# Fitting a helical minibinder to a YbjN domain

The starting design was a 91-residue minibinder that laid its second helix across a YbjN domain-containing protein from Chloroflexota. Every structure here is a model, and each gain or loss in binding was computed rather than measured.

Target sequence: MGYDGPSGKVEGGEKSHAPAGEASGLQAFAVLGQFLEEDGWFPQRVEDKFAYRTYYHGEHGGMLCYALIRVDWQKFLFYAIAPFNVAEEKRPAVAEYITRANYGLPIGNFEMDYSDGEVRYRCSLDFEGVALTPSLVKNIAYPAVYTMDYYLPGLMKVVFGDHSPLEAIEEVERGVKPPAAEEVEGSRR

Starting binder: MKKSFIEYLLNSTDYREIKFFIESMIDVFEFLINLYEEEGKEDSEKYKEYKEMLEIAEELKKELEENDDVDSESFKYLLDYLGENGIVFED

Folding the sequences together gives this model.
């Protein structure tokens, strides 16, 4: 199912503060790179893509991250990837675990690639018509890594231990969902 | 399909990437060791395996910090264990 970009939208007599689509996307990629460098993420440019590979070390484990701009569509996407893949026999239990975790989260969601068991947290932002700012980048990137880190212990208990998904969720949440802006100290490196 | 992340790491010259991976695995093995201890599973084969893997990962981290290099045989042994036990990173 394709996403139709914002081409050709503002013409003829309108006063618009939105940047031109491709120029706005390129400027957003520059903002993204500068933010990651200045905030100490040590980003590595992904060859031939408007994307960076970076790393976050949370309280419960490290995660590989991808931060990318869909220049043509003015979308910013951030992925925090669990440090292991789920064995095939555990994928149904993990699917339940992440479904339970996702319910009620204010921004982003967990996903699992059923073909290889990769689990990731995905946050995204549509910045069509506005400039992507360092604050917007921060407010997408940090909820992704905080939420992955928060649920990581329960995920490991389901994948490697004997916990049911329900047991794992109940232990992790203790009756509350993580706030989107929770400040959990962790290594950014 | 995706390229094997294990193959990618074996050919990496970015010590930051290798160190990050090793530190992540230390965290995973420490968690699993503690989980097995809480569940009274210290006699299990998996517990012994996780303890061995943790020792290997800690030695590799020490080598990186001291020499900016890793023993490739030990690193491959760790990666092979992860692949055999369903712990696989994909691009």

Near one end of helix 2, binder Glu17 and Phe20 met the target's strands around Tyr55. Farther along, binder Val28, Phe31, Leu32 and Leu35 faced a target helix bearing Pro153, Met156, Lys157 and Phe160. Binder Lys2 paired with target Asp113, Asp116 and Glu118. Each mutant was compared with the template, the best design up to that point.

## Along helix 2

The first substitution was Phe31 to Met, removing a ring that lay against target Pro153, Met156 and Lys157. The mutant scored below the template. Methionine reached target His60 but left Lys157, and the binder moved, breaking Glu17's bonds to target Arg53 and Tyr55. A flexible chain probably seated the helix less firmly than a flat ring.

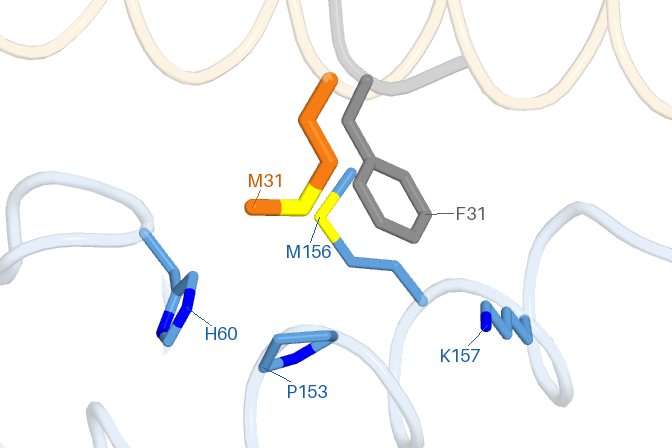
Phe31 to Met, with the old side chain gray, the new one orange and target His60, Pro153, Met156 and Lys157 blue. Each close-up shows one of several predicted models, with close polar atoms joined by dashes; the discussion ignores those that don't recur across predictions.

Phe31 to Trp was combined with Asp27 to Asn, where the aspartate had hydrogen-bonded to target His57 and touched Gly61. The pair was expected to hurt binding. Tryptophan kept the old ring's partners, but asparagine lost the His57 bond. That loss or the bulkier ring could have been responsible.

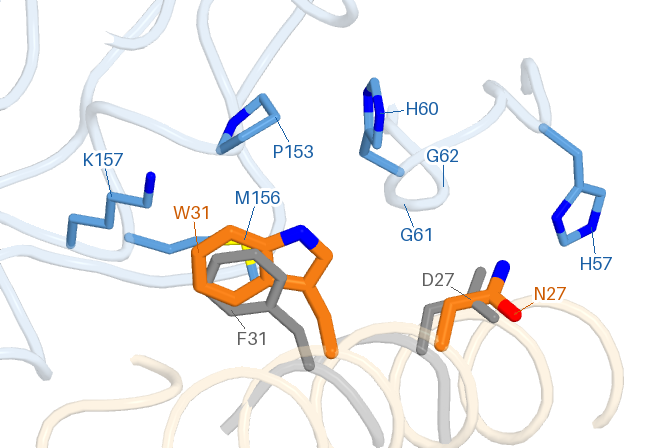
Phe31 to Trp and Asp27 to Asn, near target His57, Gly61, Pro153, Met156 and Lys157.

Glu17 to Asp shortened a residue bonded to target Arg53 and Tyr55, while Tyr36 to Arg replaced one that grazed target Phe160. This mutant scored level with the template and was set aside. Aspartate kept the salt bridge and hydrogen bond, apparently making the shorter acid adequate, while Arg36 found no lasting partner.

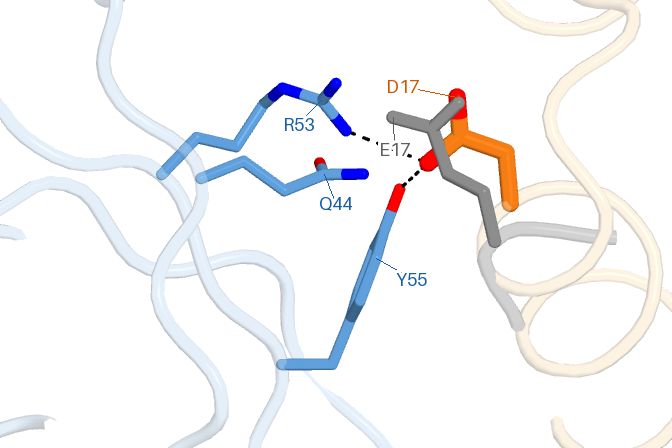
Glu17 to Asp, with target Gln44, Arg53 and Tyr55.

Phe21 to Tyr added a hydroxyl to a ring with no consistent target contact. The mutant scored far above the template and replaced it. Tyr21 rested against target Tyr55, and as the binder settled differently, its Ser24 bonded to the backbone of target Gly62 and its Leu82 met target Phe84. The gain probably reflected this wider reseating as well as the ring contact.

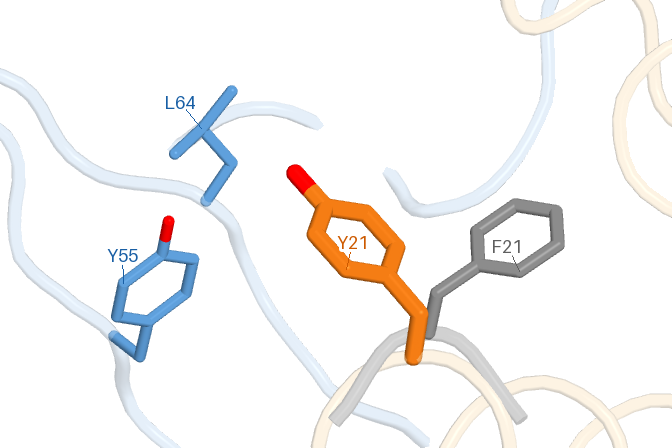
Phe21 to Tyr, with target Tyr55 and Leu64.

The next mutant combined Glu17 to Met, Leu32 to Tyr and Glu84 to Pro. The old residues had engaged target Arg53 and Tyr55, Phe160, and Pro83, respectively. It scored far below the template, and no reliable binding arrangement emerged. Lost charge pairing, crowding near Phe160 and a constrained loop were all possible causes.

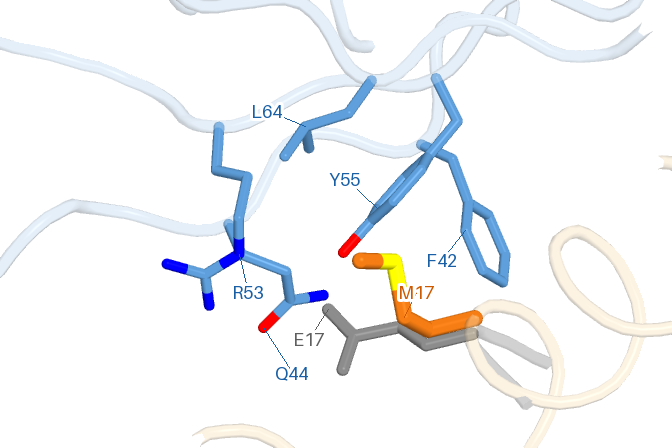
Glu17 to Met, laid onto the earlier design's pose, with target Gln44, Arg53 and Tyr55.

## Helix 3 and the C-terminal tail

Glu63 to Val changed a helix 3 residue that made no regular contact with the target. The substitution was expected to hurt binding. Valine made none either, yet the binder shifted, separating its Glu17 from target Arg53 and its Tyr21 from target Tyr55. Valine's poor fit to helices may have acted indirectly.

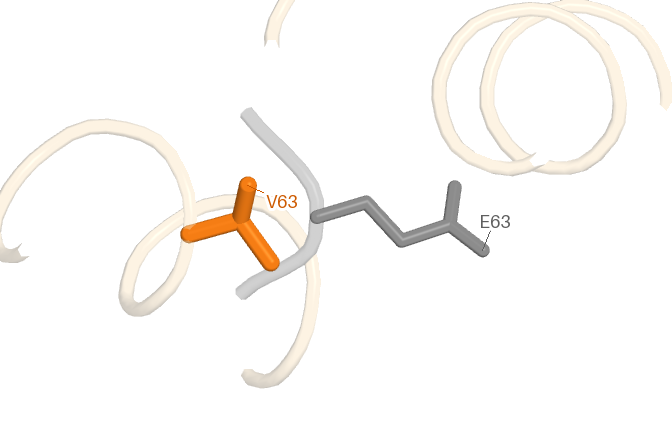
Glu63 to Val, with no target residue near enough to draw.

Glu90 to Arg reversed a charge in the tail, which had brushed target Lys49. The score was essentially unchanged, and the template stayed. Arginine formed salt bridges with target Asp113, Asp116 and Glu118. These may have added little because binder Lys2 already served that patch, or because holding a loose tail in place carries a cost.

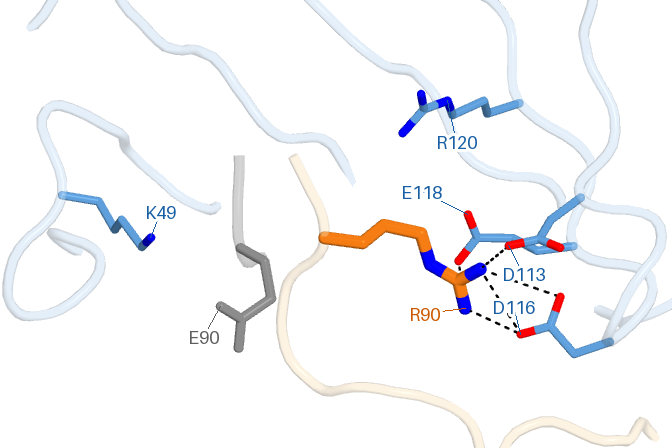
Glu90 to Arg, with target Lys49, Asp113, Asp116 and Glu118.

## Facing the target's helix and strands

Phe31 to His put a smaller, polar ring at the site formed by target Pro153, Met156 and Lys157. It scored far below the template. Histidine retained Pro153 and Met156 but lost Lys157. Like the methionine result, this suggested that the site preferred a broad, nonpolar face.

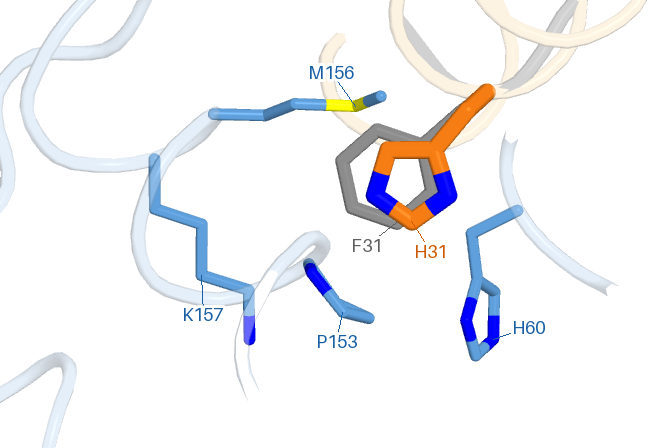
Phe31 to His, with target His60, Pro153, Met156 and Lys157.

Phe31 to Tyr altered the same site, alongside Phe5 to Arg and Glu90 to Gln. Binder Phe5 had leaned on target Arg53 and Leu64, and Glu90 had lain near target Lys49. Together they were expected to hurt binding greatly. Tyr31 bonded to the backbone of Pro153 but lost Lys157, Arg5 only skimmed target Tyr55, and Gln90 bonded to target Asn85. The new hydrogen bonds apparently could not repay the lost packing, though no single substitution could be blamed.

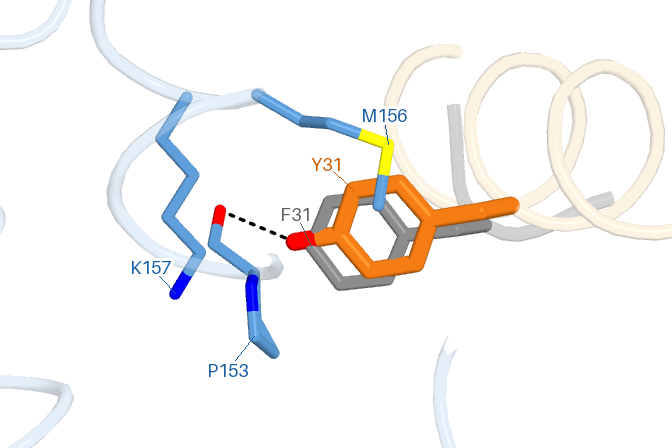
Phe31 to Tyr, with target Pro153, Met156 and Lys157.

Tyr8 to Lys removed a ring that touched and hydrogen-bonded to target Arg53, and Leu32 to Val trimmed a side chain against target Phe160. The mutant scored above the template and was carried forward. Lys8 had no stable partner, and binder Tyr21 and Ser24 lost their contacts with target Tyr55 and Gly62. However, Val32 still touched Phe160, binder Val28 and Leu82 joined it, and Val28 also reached target Phe84. The smaller valine may have let this hydrophobic cluster close, but it was not tested alone.

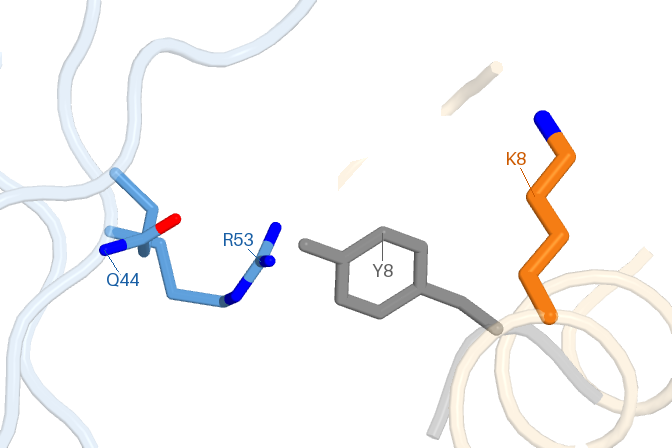
Tyr8 to Lys, with target Gln44 and Arg53.

Leu82 to Val shortened a helix 4 residue that contacted target Phe84 and Phe160 and shared a backbone hydrogen bond with target Asn85. The score fell far below the template's. Valine held none of these contacts, and in the displaced binder Val28 also left target Phe84. Leucine's reach appeared to hold the cluster together.

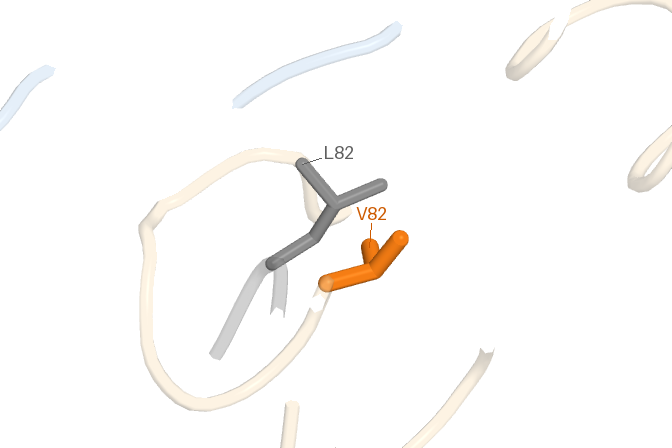
Leu82 to Val, with the old binder laid onto the new pose and no target residue near enough to draw.

Ser24 to Lys lengthened a residue lying lightly against target His57, Gly62 and Pro83. It was expected to hurt binding severely, and the binder could not be placed with confidence. There was probably too little room for a long, charged side chain.

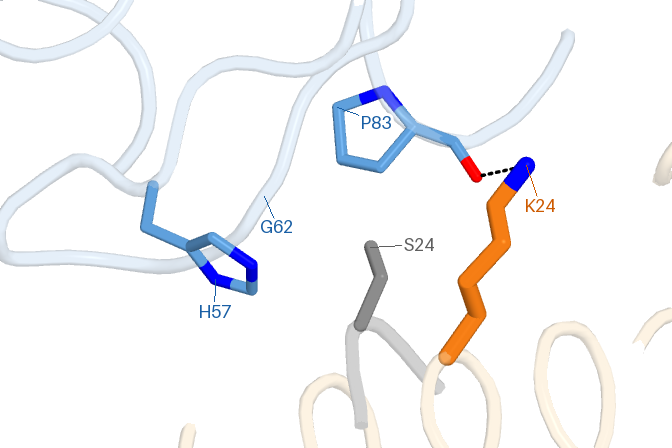
Ser24 to Lys, with target His57, Gly62 and Pro83.

## The rim and the supporting framework

Arg16 to Tyr came with Met53 to Leu and Gly86 to Phe. Arg16 had rested on target Phe42, Gly86 had just reached target Glu118, and Met53 had no persistent target contact. The mutant scored below the template. None of the new side chains engaged the target, and binder Glu84 lost a bond to the backbone of target Phe84. Replacing the flexible glycine may have disturbed that loop.

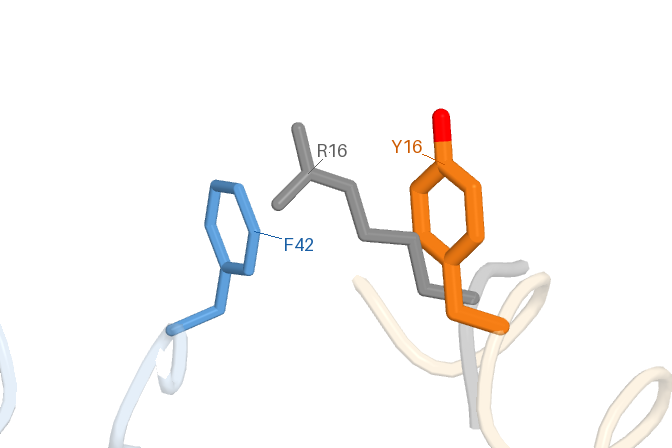
Arg16 to Tyr, with target Phe42.

Arg16 to Tyr, at the Phe42 contact, was then combined with Ser24 to Ala and Phe89 to His. Ser24 had bordered target His57, Gly62 and Pro83, and Phe89 had touched target Val46 and Tyr66. This mutant scored above the template and succeeded it. Tyr16 met target Arg189, Ala24 stayed close to Gly62 and Pro83, and His89 came free. The binder repositioned, losing Glu17's salt bridge to target Arg53 while its Met1 gained contact with target Pro83 and backbone bonds to Asn85 and Glu118. Since Tyr16 had appeared in both a loss and a gain, its companions evidently mattered.

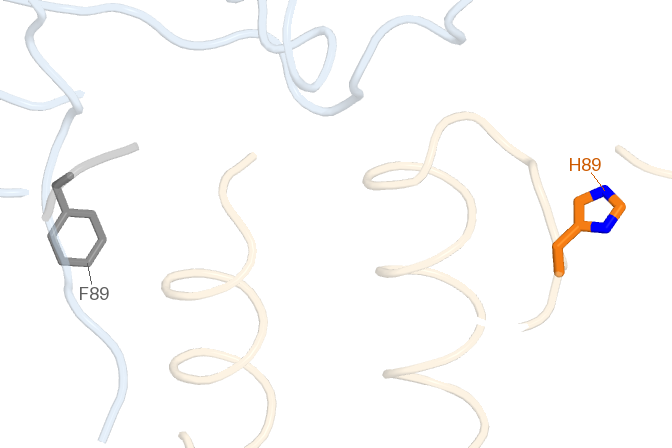
Phe89 to His, with the old binder laid onto the new pose and no target residue near enough to draw.

Met53 to Gly and Val70 to Gly removed side chains in helix 3 and a loop, neither in sustained contact with the target. The mutant scored far below the template. The glycines made no contacts either, but the binder moved and Met1 lost its new interactions. A loosened binder fold was a plausible cause.

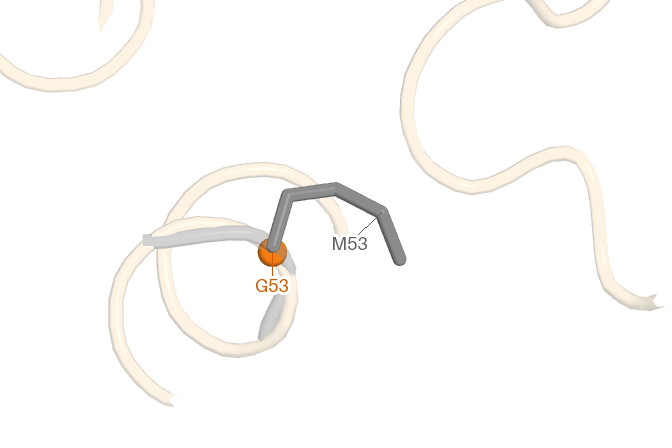
Met53 to Gly, with no target residue near enough to draw.

## What the target asks of a binder

The best design carried Phe21 to Tyr, Tyr8 to Lys, Leu32 to Val, Arg16 to Tyr, Ser24 to Ala and Phe89 to His. It scored far above the start, with a confidently modelled interface.

Final binder: MKKSFIEKLLNSTDYYEIKFYIEAMIDVFEFVINLYEEEGKEDSEKYKEYKEMLEIAEELKKELEENDDVDSESFKYLLDYLGENGIVHED

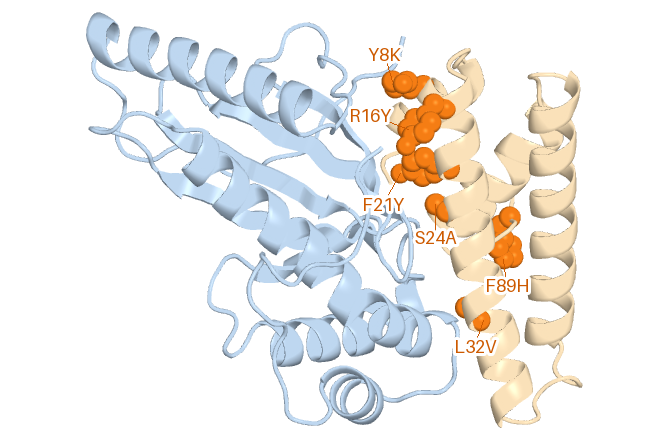
The final complex, with the target pale blue, the binder pale orange and the side chains that differ from the start as orange spheres.

The predictions favored phenylalanine at binder position 31, against target Pro153, Met156 and Lys157, and an aliphatic cluster of Val28, Val32 and full-length Leu82 around target Phe84 and Phe160. They favored tyrosine at binder position 21, joining Phe5 and Phe20 at target Tyr55, and a small residue at position 24. Binder Glu17 and Asp27 supplied hydrogen bonds to target Tyr55 and His57, and binder Lys2 met the acidic patch, where further salt bridges brought no predicted benefit.

The changes to avoid, by the same predictions, were a polar or flexible replacement for Phe31, a long charged residue at position 24, a shorter one at 82, and glycine or valine substitutions that might unsettle the framework behind the interface.